# An Antibody Fv on a PemK-like Protein: A Walk Through the Interface

## The site and the starting contacts

The target was a PemK-like protein, from a family best known for bacterial toxins that cut RNA. The site posed a mixed chemical problem. Greasy residues on its strands called for water-excluding contact, yet charged residues sat among them, and the strands also offered backbone groups for hydrogen bonding. A binder had to cover the first without stranding the others. All structures and all shifts in binding described here came from computation; nothing was measured at the bench.

Target sequence: MIKGKVVLLPFPFDDLSVAKVRPAVCLTEPIGSYNHVVLAFITSQIPPDILETDFVLDARRADFTLTGLKVSSALRLHRLMTVTTSLIRCELGELSSSMKEEVDKRLRNLFEL

The binder was an antibody Fv, a heavy and a light variable domain, with each chain numbered sequentially from its first residue.

Starting design: VH: EVQLVESGGGLVQPGGSLRLSCAASGFKIILYGMHWVRQAPGKGLEWVASINLLLLRTSYADSVKGRFTISADTSKNTAYLQMNSLRAEDTAVYYCARGRLEFGPDPWELYNDFEYWGQGTLVTVSS VL: DIQMTQSPSSLSASVGDRVTITCRASQSISDYLAWYQQKPGKAPKLLIYSASKLQSGVPSRFSGSRSGTDFTLTISSLQPEDFATYYCQQTYSIPLTFGQGTKVEIK

Backbone model:
Amino acid sequence: MIKGKVVLLPFPFDDLSVAKVRPAVCLTEPIGSYNHVVLAFITSQIPPDILETDFVLDARRADFTLTGLKVSSALRLHRLMTVTTSLIRCELGELSSSMKEEVDKRLRNLFEL
Amino acid sequence: EVQLVESGGGLVQPGGSLRLSCAASGFKIILYGMHWVRQAPGKGLEWVASINLLLLRTSYADSVKGRFTISADTSKNTAYLQMNSLRAEDTAVYYCARGRLEFGPDPWELYNDFEYWGQGTLVTVSS
Amino acid sequence: DIQMTQSPSSLSASVGDRVTITCRASQSISDYLAWYQQKPGKAPKLLIYSASKLQSGVPSRFSGSRSGTDFTLTISSLQPEDFATYYCQQTYSIPLTFGQGTKVEIK
């Protein structure tokens, strides 16, 4: 089961002098015969203008360590991508049940459901 | 606390083989570049090989390419250097080193400066 | 391949002296340059990364600077524990390469 996992993916087409990877949350289980997963990207550069669909993963939360993240971050739910699971390089951790509820609420808001 | 412990060094005849190990603790090696750097007696530092598991990359110095193989076992949190067809000029202290990962930028950035080093293991290649 | 030319190869200095060591890259490497300190029988220790950023736990008397392809390590007031060999390393591209080293000796 991959839904709710915090994972690392390579950042496409970056400068050769420093390698870049980005954390993300898997929002679905694998879909179809090509194992596609919808994910949302995480940023450690918390934006000054937090959107209603952003979820701040605050390092002071009791459940923060479950994520495997190291610093307070923002989950940007409008930044969705579909990838094959083969692009997921490692699993850092997972969202707690409380965090999953906050994500579900924000996804409903994003899609006006 | 971050620690790197090398082992497997020793005396070997030319043409022989050794496998060096770098046992890591305090971090998961899958997240970082892992490197081997050697220092011949009385000489400077020479980069030997790197592995980056996030990027699925290995790289080697020309002096060891084809003879040495870097690998890692994430379940043991250990990096390895398999050294074959050893020569007298391979005599050195071999250090394991960890590259730097910065979590603050977006995206996260993996750098090739060596933030942590082991204490080294001596490989002597002589008849 | 990027060659790193380090100078001087050795120097003698007294406690309290200002010491500078230079390293020149054979091509542009931006700020991708690190400085290491190594004491006899010990592993190298990272002092400076990204040309000028001080590694955690390193005293503020150490500083790094860049001008084009020329890089400088400065020790503002040499202390007894600073007598060591210093290496630069370009971190820009494979193969990763080091300067030849600078031995800083007491005198």

Most of the modelled contact came from the heavy chain. In CDR-H3, heavy W108 lay against target L8, V21, P23, L69 and L92, while heavy D106 formed a salt bridge with target R22. Heavy L54 and L55 in CDR-H2 covered target L8, V21 and A19, and heavy I30 and L31 in CDR-H1 met target C90 and L92. The light chain added Y32 and Y92 near target S17. This starting design was the first current lead.

## The far end of CDR-H3: heavy L110

The first design carried the heavy-chain substitution L110Y, and it came out behind the current lead in the prediction. L110 had rested on target A19 and paired with it backbone to backbone. With Y110, the model gave no trustworthy placement for the residue, so its new contacts could not be read. Tyrosine's greater bulk beside a small alanine may have been part of the problem. The starting design remained the lead.

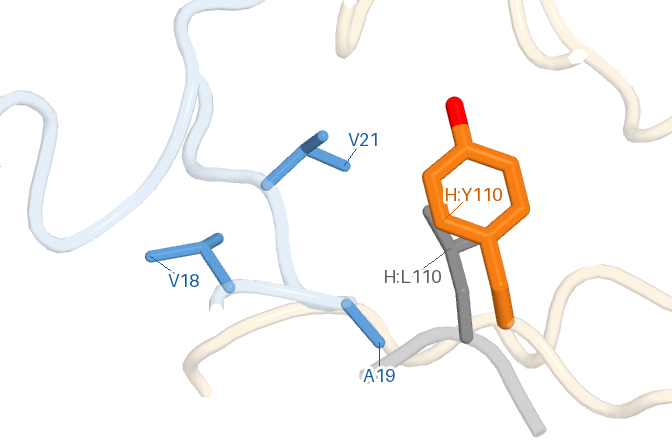
Heavy L110Y in close-up, with the old side chain in gray, the new one in orange and target residues V18, A19 and V21 in blue. These views use one predicted model apiece and draw its polar contacts as dashes; only those that persist from model to model count as bonds in the text.

Heavy L110I was the next substitution, made at the same position of the same lead. It too was inferior by the score, and again the model could not place the new residue reliably. Isoleucine is as greasy as leucine and the same size, so bulk could not be the whole story at this position. What differs is where the side chain branches, which may have mattered here. The lead was unchanged.

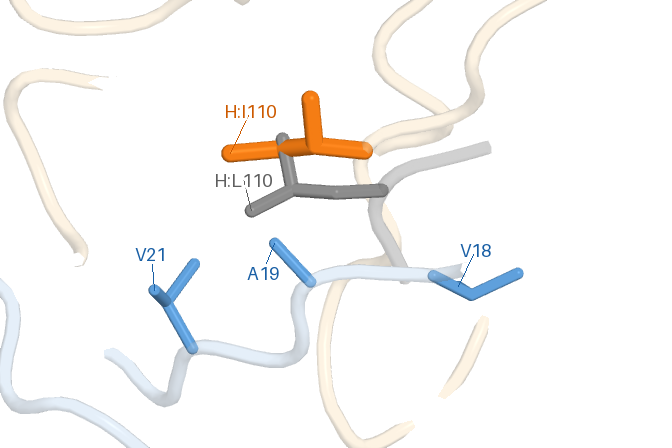
Heavy L110I in close-up, shown with target residues V18, A19 and V21.

## Heavy D106 and the CDR-H2 contact at L54

Heavy D106T left predicted binding about where it was. D106 had formed a salt bridge with target R22, hydrogen-bonded to target T43, and touched T43 and Q45. T106 has no charge, so the salt bridge disappeared, but the hydrogen bond to T43 remained, and the residue now also met target P23 and S44, with a backbone hydrogen bond to S44. Nearby, heavy P105 lost its backbone hydrogen bond to S44, heavy P107 its contact with R22, and light Y32 its hydrogen bond to S17. The new contacts probably offset the lost ones. With no gain, the starting design stayed in place.

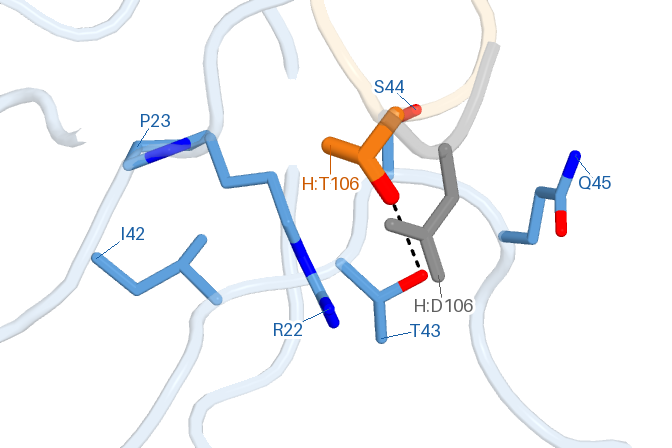
Heavy D106T in close-up, shown with target residues R22, P23, I42, T43, S44 and Q45.

In CDR-H2, the substitution was heavy L54I, and the prediction again showed no real change. L54 had covered target L8 and V21 while its backbone hydrogen-bonded to R89. I54 kept V21 and touched R89, but gave up L8 and that hydrogen bond. Heavy L55 picked up contact with target P10, and light Y32 lost its hydrogen bond to S17. Since the two side chains match in size and greasiness, a near-even result was plausible. L54 stayed in the lead.

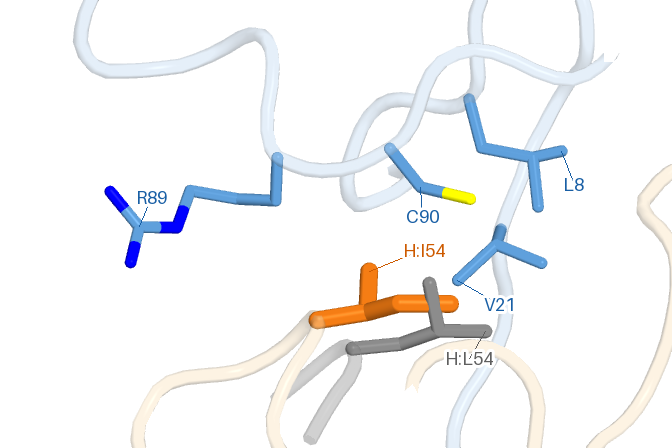
Heavy L54I in close-up, shown with target residues L8, V21, R89 and C90.

## CDR-H1 at position 28, and D106 again

Heavy K28R came out ahead in the prediction. K28 had made no steady contact with the target, whereas the side chain of R28 hydrogen-bonded to the backbone of target E91. Both residues are positively charged, so the gain did not come from adding charge; arginine's larger hydrogen-bonding group is a likelier reason. Light Y32 lost its hydrogen bond to S17 here as well, evidently without spoiling the result. The design with R28 became the current lead.

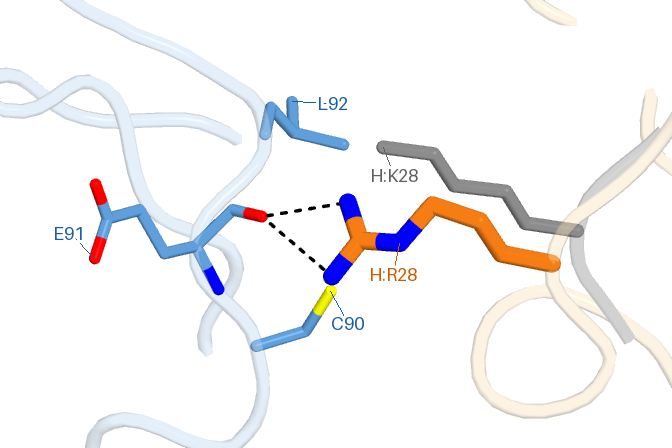
Heavy K28R in close-up, shown with target residues C90, E91 and L92.

On that lead, heavy D106E was tried, and predicted binding was essentially unchanged. Glutamate kept the negative charge on a longer side chain. Even so, the salt bridge with target R22 was gone, replaced by a side-chain hydrogen bond to the backbone of S44, while contact with T43 and Q45 persisted. Taken with D106T, this suggested that the salt bridge was not essential to the score. D106 was kept.

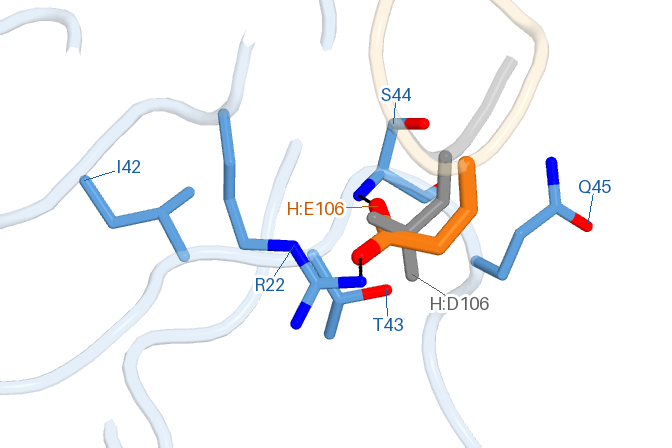
Heavy D106E in close-up, shown with target residues R22, I42, T43, S44 and Q45.

Heavy R28Y returned to the CDR-H1 position and fell far behind the lead. R28 had been hydrogen-bonded to the backbone of E91; for Y28, the model offered no dependable position, so no replacement contact could be described. Tyrosine lacks the positive charge that lysine and arginine share, and that loss may have hurt beside the acidic E91. R28 remained.

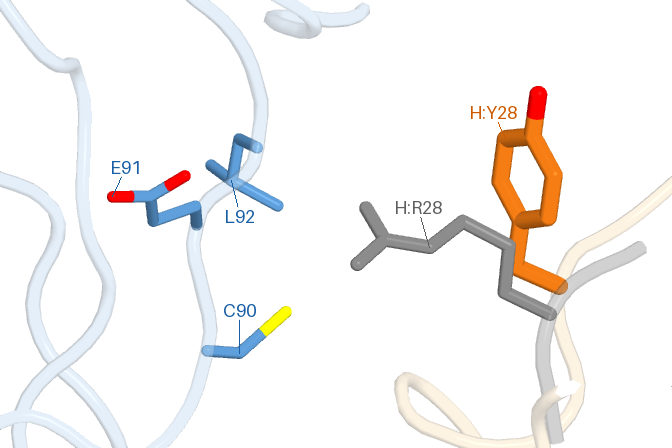
Heavy R28Y in close-up, shown with target residues C90, E91 and L92.

## The middle of CDR-H3: heavy P107, W108 and F103

Heavy P107S was superior by the score, and by a large margin. P107 had touched target F11, K20 and R22; S107 kept only F11. Around it, heavy R28 added a hydrogen bond to the backbone of L92, and heavy P105 moved its backbone hydrogen bond from S44 to T43 and gained contact with Q45. On the other side of the ledger, heavy G104 lost its backbone hydrogen bond to S44, and D106 lost its salt bridge with R22. Serine is smaller than proline and lacks its rigid ring, which may have let the loop settle differently, but the contacts alone do not account for so large a gain. The design with R28 and S107 became the current lead.

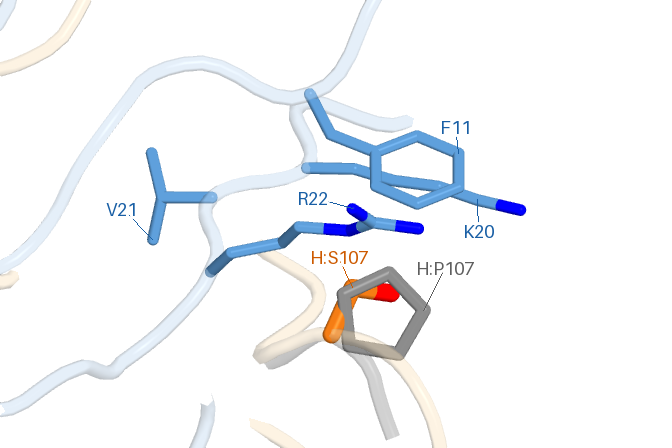
Heavy P107S in close-up, shown with target residues F11, K20, V21 and R22.

Next door, heavy W108Y was inferior by the score. In this lead, W108 covered target L8, P23, L69 and L92 and paired with V21 through the backbone. Y108 kept L8, P23 and the backbone pairing but lost L69 and L92. New backbone hydrogen bonds from heavy F103 and G104 to S44 did not make up the difference. Tyrosine's smaller aromatic surface probably covered less of the greasy patch. W108 stayed.

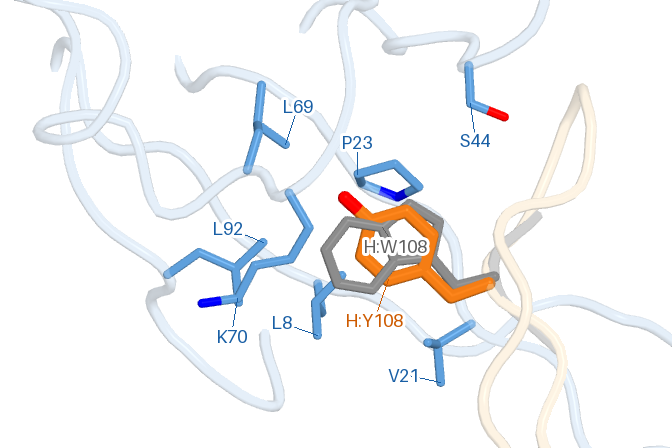
Heavy W108Y in close-up, shown with target residues L8, V21, P23, S44, L69, K70 and L92.

Heavy W108I dropped predicted binding much further below the lead. I108 kept the backbone pairing with V21 and touched L8 and V21, but contact with P23, L69 and L92 was lost. Heavy R28 also lost its hydrogen bond to the L92 backbone, and heavy F103 its contact with V71. Heavy G104 and P105 gained backbone hydrogen bonds to S44, evidently too little to compensate. Isoleucine is greasy, but it is far smaller than tryptophan, which fits the reduced coverage. The lead kept its tryptophan.

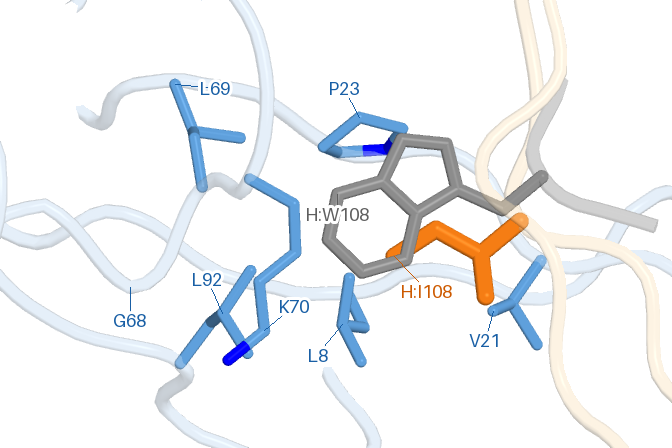
Heavy W108I in close-up, shown with target residues L8, V21, P23, G68, L69, K70 and L92.

Heavy F103Q also came out behind. F103 had lain against target K70 and V71; Q103 held on to K70 alone. Heavy W108 lost L69 as well, although G104 and P105 gained backbone hydrogen bonds to S44. A polar glutamine is a poorer partner for the greasy V71, a likely contributor to the drop. F103 was retained.

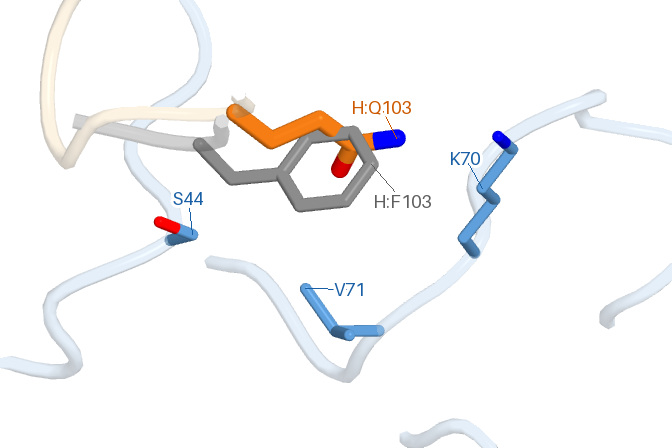
Heavy F103Q in close-up, shown with target residues S44, K70 and V71.

## L110 and W108 in the newer lead

Heavy L110I was tried again, now alongside R28 and S107, and this time predicted binding was about the same as the lead's. I110 reproduced both of leucine's contacts, the backbone pairing with A19 and the packing against it, which suits the even result. The same substitution had lost ground in the starting design. Because two residues had changed since then, neither can be singled out as the reason for the difference. L110 was kept.

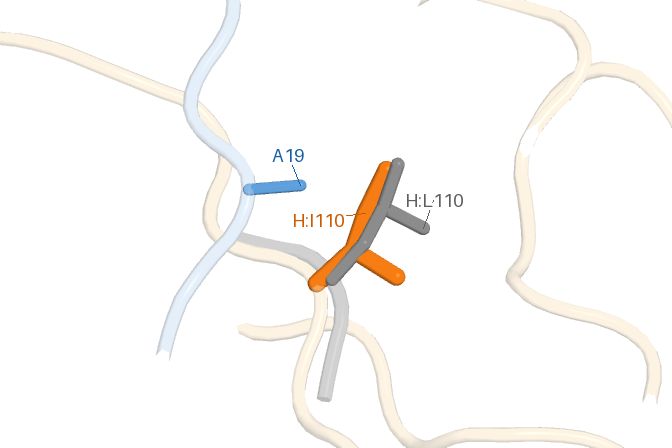
Heavy L110I in close-up within the newer lead, shown with target residue A19.

Heavy W108F was far inferior by the score. F108 still reached target L8, V21, P23 and L92 and kept its backbone pairing with V21, but L69 was lost, as was R28's hydrogen bond to the L92 backbone. Gains from G104 and P105 at S44, and from light Y92 at S17, did not rescue it. Phenylalanine is aromatic and greasy, yet smaller than tryptophan, so lost coverage is again a reasonable inference. The contacts do not explain why it fared worse than tyrosine. W108 stayed in the lead.

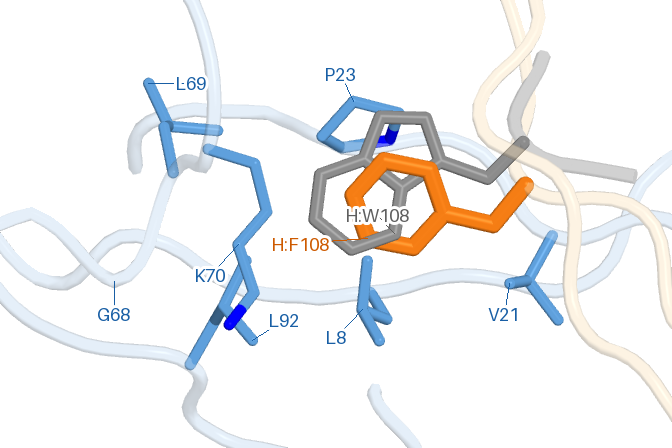
Heavy W108F in close-up, shown with target residues L8, V21, P23, G68, L69, K70 and L92.

## Heavy G33, behind the contact surface

Heavy G33I improved predicted binding over the lead. Neither G33 nor I33 made steady contact with the target, so any benefit was presumably indirect. Heavy L55 gained contact with target P10 and V21, and heavy D106 with F11, while R28 lost its hydrogen bond to the L92 backbone but kept the one to E91. Isoleucine's added bulk may have shifted neighboring loops, though the contacts cannot prove it. The design with I33 became the lead.

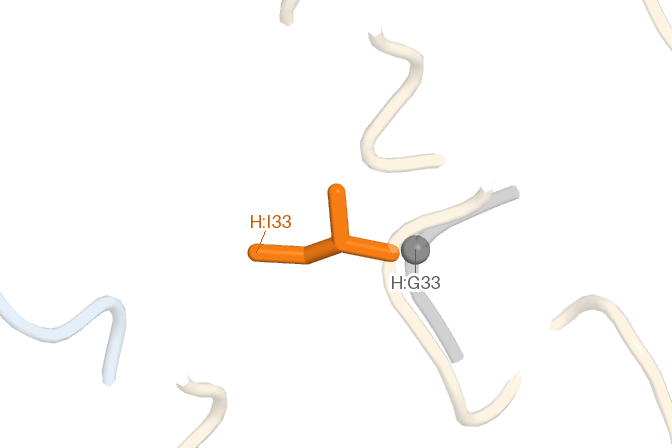
Heavy G33I in close-up, where no target residue is close enough to be drawn.

## The final design

The best design overall combined K28R, P107S and G33I, all in the heavy chain, and its predicted binding was far better than that of the starting design.

Final design: VH: EVQLVESGGGLVQPGGSLRLSCAASGFRIILYIMHWVRQAPGKGLEWVASINLLLLRTSYADSVKGRFTISADTSKNTAYLQMNSLRAEDTAVYYCARGRLEFGPDSWELYNDFEYWGQGTLVTVSS VL: DIQMTQSPSSLSASVGDRVTITCRASQSISDYLAWYQQKPGKAPKLLIYSASKLQSGVPSRFSGSRSGTDFTLTISSLQPEDFATYYCQQTYSIPLTFGQGTKVEIK

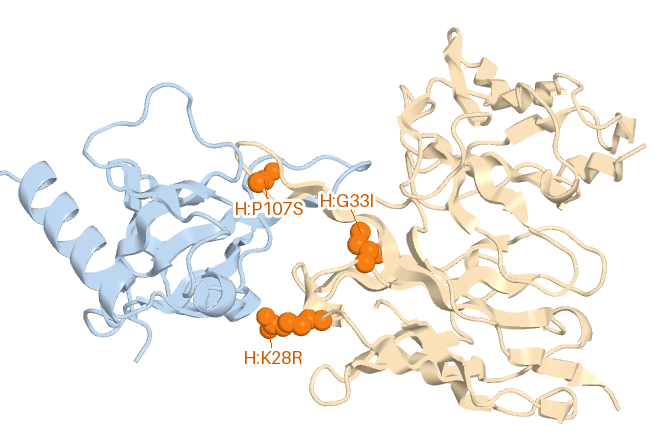
The whole final complex, with the target in pale blue, the binder in pale orange and the side chains that differ from the start as orange spheres.

## What this target wants from a binder

The predictions favor a large aromatic side chain at heavy 108, above all tryptophan, spread over target L8, P23, L69 and L92. Tyrosine, phenylalanine and isoleucine all cost predicted binding there, even with the backbone pairing to V21 intact. Heavy 103 favored phenylalanine over polar glutamine beside K70 and V71.

At heavy 28, arginine was preferred to lysine, and tyrosine is best avoided. Serine was strongly preferred to proline at 107, and isoleucine to glycine at 33, although the contacts explain neither preference fully.

Other positions were more forgiving. Heavy 106 accepted aspartate, glutamate or threonine, and heavy 54 leucine or isoleucine, but these swaps were tried before S107 and I33 were present. At heavy 110, leucine is the safer choice facing A19: isoleucine matched it only in the later lead, and tyrosine, tried only in the starting design, fell behind. The light-chain contacts near S17 were never varied directly, so their importance remains open.